# Nanobody substitutions against a DUF6471 domain-containing protein

Target, a DUF6471 domain-containing protein from Pseudomonadota (possibly a single domain): MAAKGKDWKAKVKGTLKAELKRQGLSYADLAERLSAIGVKDNELNIKNKINRGTFTAIFLFQCLEAIGCRTIHLENL

Starting nanobody, numbered sequentially along the chain: QVQLVESGGGLVQAGGSLRLSCAASGFSVSEVANAWYRQAPGKEREWVAAIYFFFGSTKYADSVKGRFTISRDNAKNTVYLQMNSLKPEDTAVYYCYVVSRREYWGQGTQVTVSA

Predicted complex (target, then binder):
């Protein structure tokens, strides 16, 4: 069966999840790093936001800030 | 090798000011988030302020907002915490903190604010 094309939610959450995996960071680790930049959130809420793919661009940039990710590479859909 | 060297702590009267410095080596302060934490006697370490590498945005704990200013000087590779209108409850050991591939903490500098 041919794979269906991805929607924007799948692309965005996949990009963030892949970066966390590449760095070996759990959602607990992300929560601690977010707190270090003044973003209060708990591990469960972070996991849910990421898995649903409905997080804001502000949250995305805060996650990238918190894990020291200065670049993202958009793949073909 | 990454190093964080803190300075600027001391004793000051209430209403006074201090400027803390965190001189960094082994990485660029402009490429990571930089933060200050503090720990008062008998209390948990608490977050105070952060400066982002994205846009140079800053964020502050409510208890210090309007009194403290975090900044950085990229040429000196140094992060600052300007502390104005100091109160006795600001008495703590202040730590600089950076997140890169690994977390790095300074050794801490004592700030004591007398009534």

All structures and binding effects here are computed predictions, not measurements.

## 1. E31D

Following E31D, the complex is predicted to be about as stable as before. The binder's Glu31, in CDR1, rests against target Arg70, and the shorter aspartate forms a salt bridge with it. Either acid appears to suit this positive neighbor, and the starting design remains the parent.

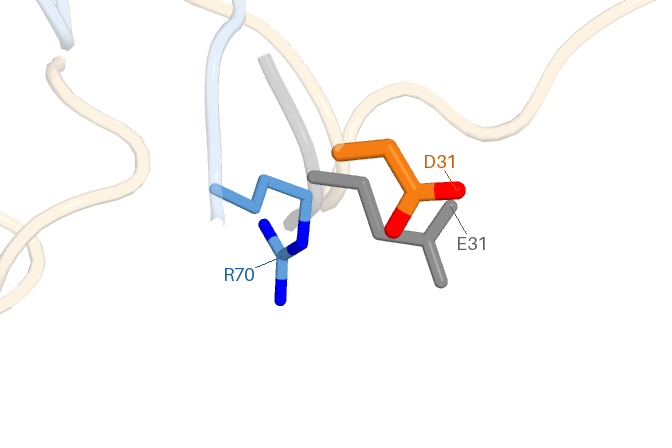
E31D beside target Arg70, with the old side chain gray, the new one orange and the target blue. Here and below, any dashes link polar atoms that lie close in one sampled model; the description keeps to bonds found in a majority of the models.

## 2. A50T

When A50T is introduced into CDR2, predicted binding holds steady. Threonine keeps alanine's contact with target Ile37 and adds a hydrogen bond to its backbone. The binder's Ala33, Tyr37 and Phe55 gain contacts, but its framework Trp47 loses hold of target Ala36 and Ile37. These shifts may cancel, and Ala50 stays.

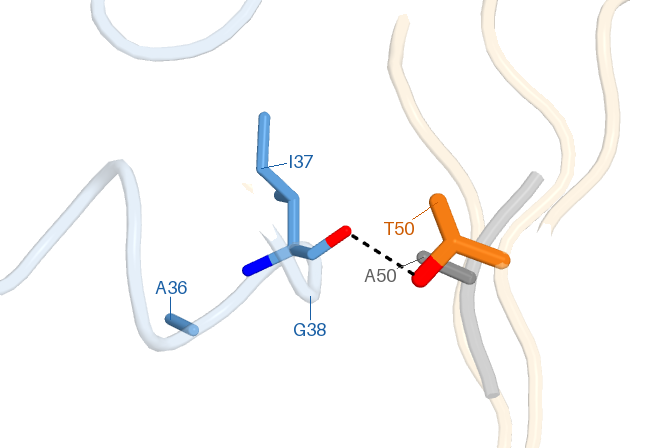
A50T with target Ala36, Ile37 and Gly38.

## 3. K59N

K59N gives a binder predicted to be on par with the parent. Lys59, in CDR2, lies against target Gly38 and hydrogen-bonds to its backbone. Asparagine gives up that packing but bonds to the backbone of both Ile37 and Gly38, so a neutral donor seems to serve as well as a charged one. Lysine is retained.

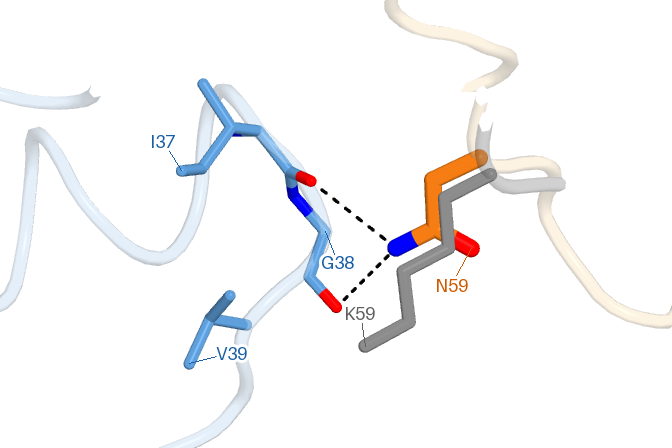
K59N with target Ile37, Gly38 and Val39.

## 4. F53R

The predicted outcome of F53R is a large loss of target engagement. The parent's Phe53, in CDR2, lies across target Glu65, Gly68 and Arg70, with its backbone hydrogen-bonded to Glu65. The mutant cannot be placed reliably on the target, perhaps because a flat ring gives way to a positive charge beside Arg70. It is discarded.

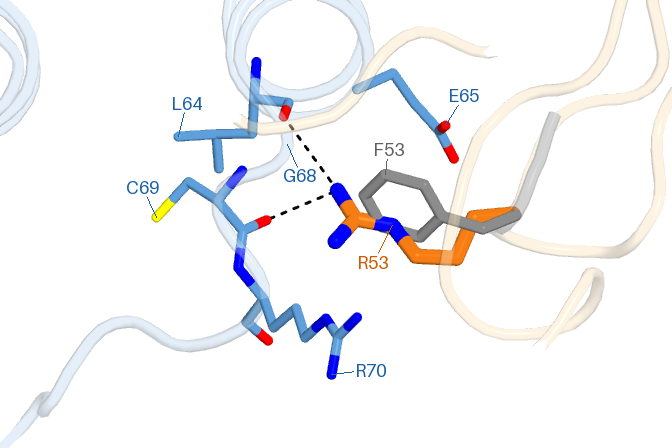
F53R with target Leu64, Glu65, Gly68, Cys69 and Arg70.

## 5. Y97F

Following Y97F, the modelled complex is about equally stable. Either ring at this CDR3 position sits against target Ala36, suggesting that the hydroxyl is dispensable. The binder's Phe53, Phe54 and Phe55 pick up contacts with target Cys69, Arg70 and Phe61 respectively, while its Trp47 lets go of Ala36. The parent is unchanged.

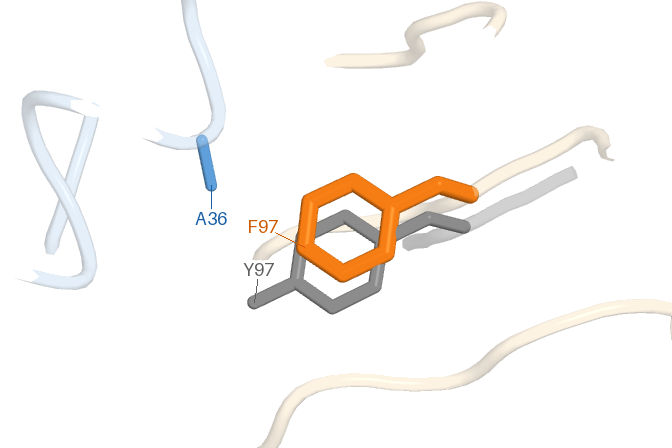
Y97F beside target Ala36.

## 6. Y52R

With Y52R in the parent, predicted binding declines. Tyr52, in CDR2, hydrogen-bonds to the backbone of target Ile37 and presses against Ile37 and Glu65. Arginine preserves the bond and the Glu65 contact but no longer covers the hydrophobic Ile37, which may be the cost. The binder's Trp47, Phe53 and Lys59 also lose contacts, although its Glu31 and Glu103 gain some. Tyrosine stays.

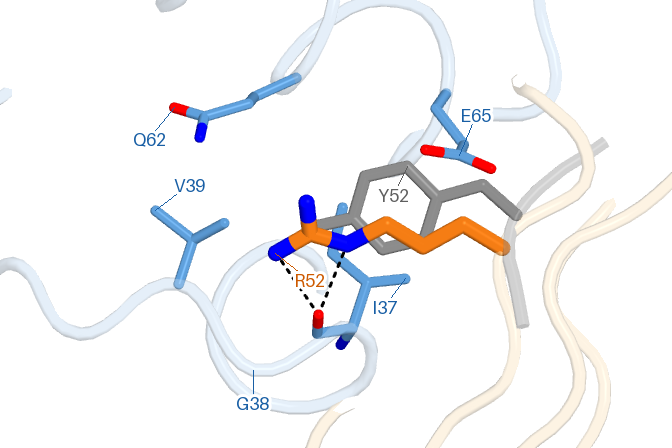
Y52R with target Ile37, Gly38, Val39, Gln62 and Glu65.

## 7. A35L

A35L is predicted to make a far poorer binder than the parent. The binder's Ala35, in CDR1, only grazes target Ala36, and with leucine no dependable bound arrangement emerges. The larger side chain may crowd the interface or neighboring binder residues, so the slight contact need not mean spare room. The substitution is dropped.

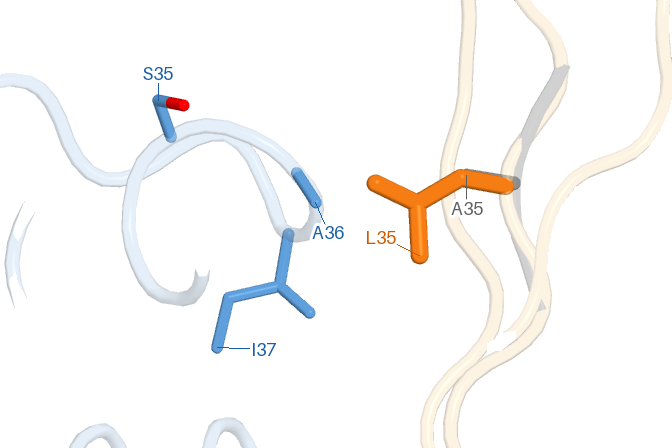
A35L laid onto the parent's pose, with target Ser35, Ala36 and Ile37.

## 8. R101G

For R101G, the computed outcome is a loss of engagement. This CDR3 position hardly reaches target Arg33 with either residue, but the neighboring Ser100 loses its backbone hydrogen bond to Arg33 in the mutant. Glycine's flexibility may loosen the loop, and it is not carried forward.

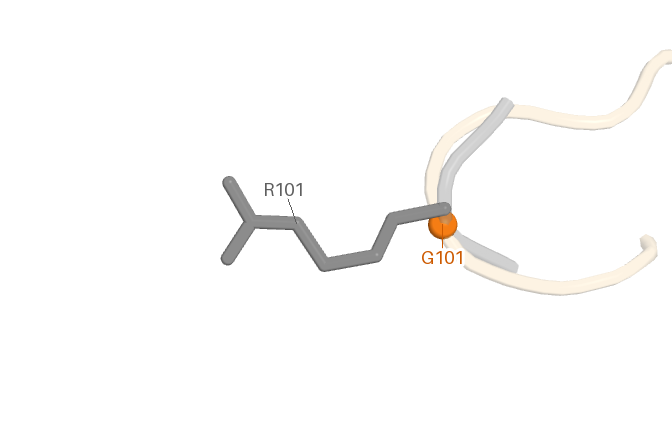
R101G, with no target residue close enough to draw.

## 9. R101Y

Following R101Y, predicted stability of the complex is essentially unchanged. Arginine's marginal contact with target Arg33 disappears, and tyrosine finds no lasting partner. Together with the glycine mutant, this suggests that the charge is unnecessary here but that a side chain helps shape the loop. Arg101 remains.

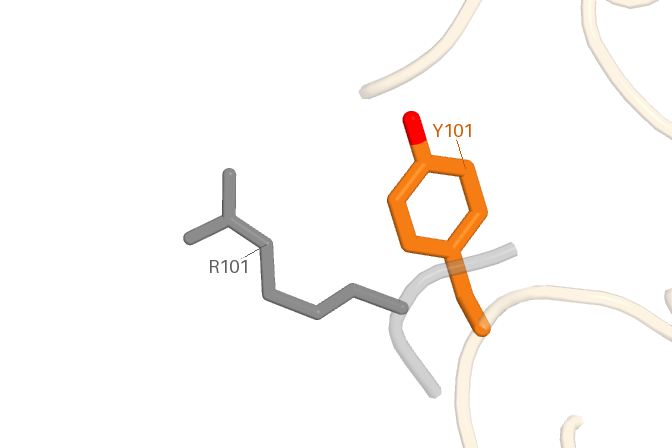
R101Y, with no target residue within drawing range.

## 10. A50V

When A50V is introduced, modelled binding weakens. Valine touches target Ile37 just as alanine does, so the contacts alone do not explain the decline. Valine is close in shape to the tolerated threonine but lacks its hydroxyl, so extra bulk may be acceptable only when a hydrogen bond compensates. The parent keeps Ala50.

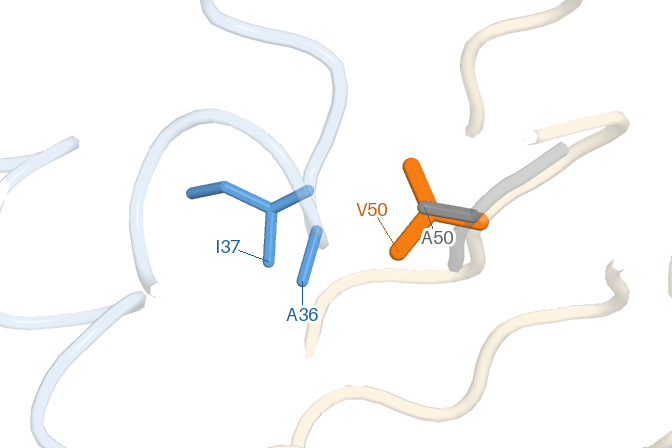
A50V with target Ala36 and Ile37.

## 11. F54I

F54I gives a binder predicted to be better than the parent. In CDR2, Phe54 rests on target Glu65 and hydrogen-bonds to it through the backbone. Isoleucine keeps both interactions and also reaches target Leu64, while the binder's Phe55 settles against target Phe61. A branched aliphatic side chain probably fits this hydrophobic helix surface better than the ring. This mutant becomes the parent.

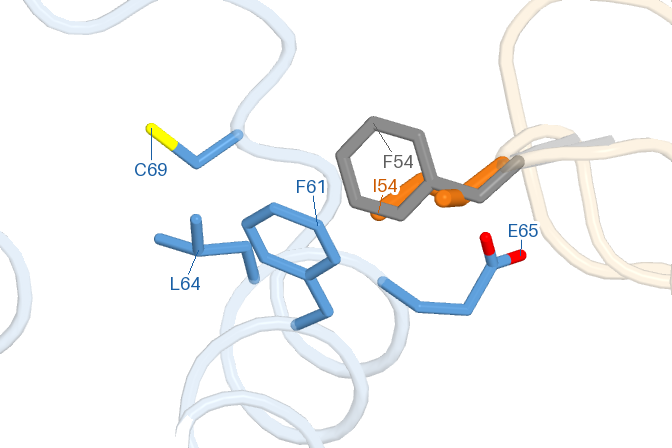
F54I with target Phe61, Leu64, Glu65 and Cys69.

## 12. A33N

The outcome expected of A33N is a severe loss of engagement. The binder's Ala33, in CDR1, sits against target Glu65, and the asparagine mutant yields no trustworthy model of the complex. A larger, polar group may not fit where the methyl does. The parent stands.

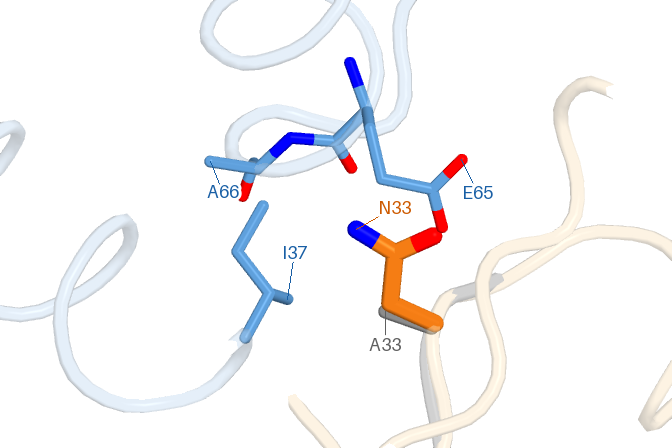
A33N laid onto the parent's pose, with target Ile37, Glu65 and Ala66.

## 13. E31W

Following E31W, the complex is predicted to be less stable. In the current parent, Glu31 both touches target Arg70 and forms a salt bridge with it, whereas tryptophan offers only the packing. Since aspartate is tolerated, the missing negative charge is the likely cause. Glutamate is kept.

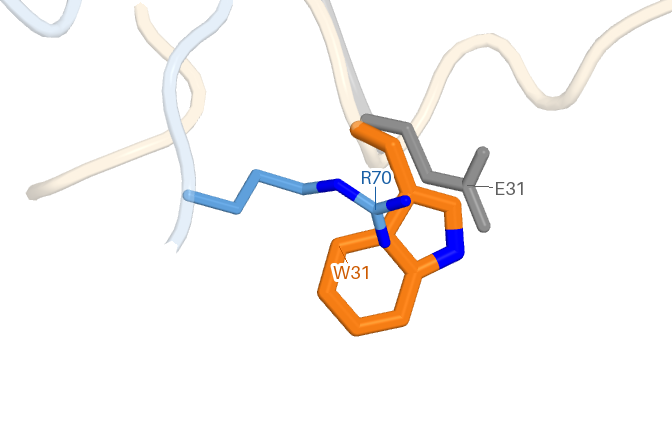
E31W beside target Arg70.

## 14. R102P

When R102P is introduced, predicted binding improves. Neither residue at this CDR3 position makes persistent contact with the target, but the binder's Val99 now reaches target Ala36 and Ala66. Proline restricts the backbone and may hold the loop in a shape that presents Val99 better. The new parent carries F54I+R102P.

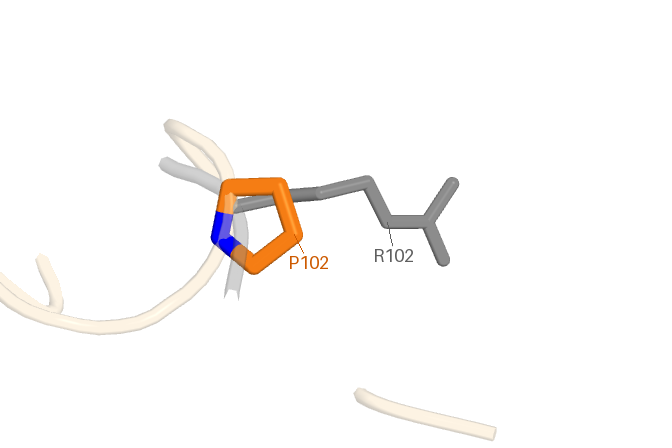
R102P, with no target residue near enough to show.

## 15. Y52L

Y52L is expected to bind more poorly than the parent. Leucine still contacts target Ile37 and Glu65 but cannot make tyrosine's hydrogen bond to the Ile37 backbone. The binder's Lys59 also loses target Gly38, and its Ile54 loses a contact that the parent makes with target Phe61. Arginine keeps the bond and leucine the packing, yet both fall short, so the site seems to need the two together. Tyr52 stays.

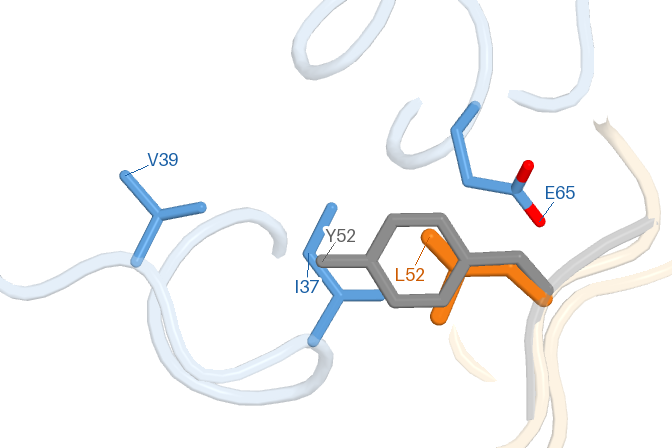
Y52L with target Ile37, Val39 and Glu65.

## 16. A33S

The computed result of A33S is a loss of engagement. Serine replaces alanine's packing against target Glu65 with a hydrogen bond, and the binder's Ile54 slips off target Phe61. The decline is milder than with asparagine, consistent with a tight site that prefers a small nonpolar residue. Alanine is retained.

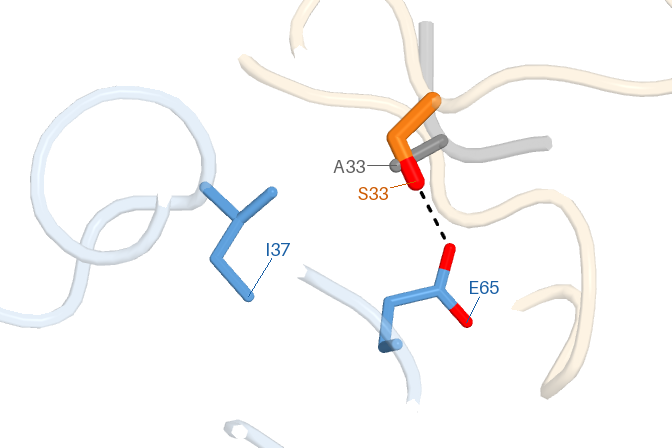
A33S with target Ile37 and Glu65.

## 17. S100Q

Following S100Q, the modelled complex is more stable. In this parent, Ser100 of CDR3 only brushes target Arg33. Glutamine hydrogen-bonds to the backbone of target Glu65 and Ala66 and lies against Gly68, although the binder's Val99 loses its Ala66 contact. The longer amide probably reaches carbonyls exposed at the end of the target helix. The substitution is carried forward.

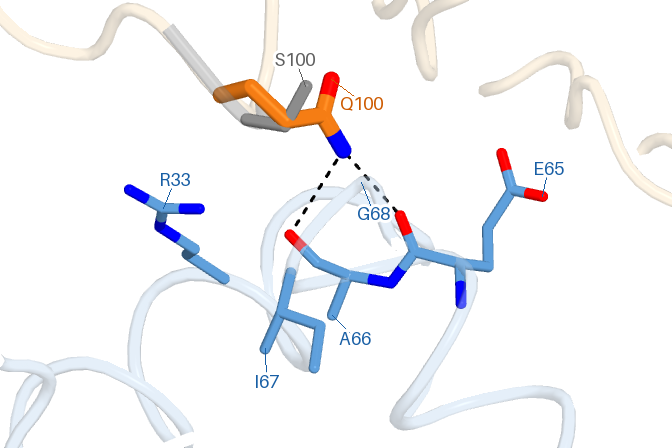
S100Q with target Arg33, Glu65, Ala66, Ile67 and Gly68.

## The final design and what the target favors

The best design is F54I+R102P+S100Q. It is predicted to bind far better than the starting nanobody, with moderate confidence in the modelled interface.

Final sequence: QVQLVESGGGLVQAGGSLRLSCAASGFSVSEVANAWYRQAPGKEREWVAAIYFIFGSTKYADSVKGRFTISRDNAKNTVYLQMNSLKPEDTAVYYCYVVQRPEYWGQGTQVTVSA

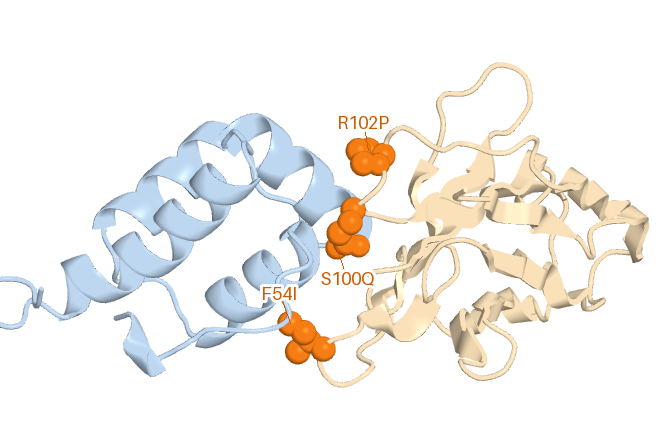
The final complex, with the target pale blue, the binder pale orange and the substituted side chains as orange spheres.

The predictions favor a binder that covers two stretches of the target, Arg33 to Gly38 and Phe61 to Arg70. The first is held by the binder's Tyr37, Trp47, Ala50, Tyr52, Lys59, Tyr97 and Val99, through nonpolar packing and hydrogen bonds to the target backbone. Binder position 52 does best with tyrosine, which supplies both. Position 50 accepts alanine or threonine, 59 lysine or asparagine, and 97 tyrosine or phenylalanine.

The second stretch centers on target Glu65, which receives backbone hydrogen bonds from binder positions 53 and 54. Here the models favor a phenylalanine ring at 53, isoleucine at 54 against target Phe61 and Leu64, and an acid at 31 facing target Arg70. In CDR3, they favor glutamine at 100 to reach the helix end, and proline at 102, which seems to act through loop shape.

The predictions argue against enlarging the binder's Ala33 or Ala35, placing arginine at 52 or 53, and removing the acid at 31. They also disfavor valine at 50, leucine at 52 and glycine at 101. An added hydrogen bond is not enough in itself, as serine at 33 shows, and appears most useful when the surrounding packing is largely preserved.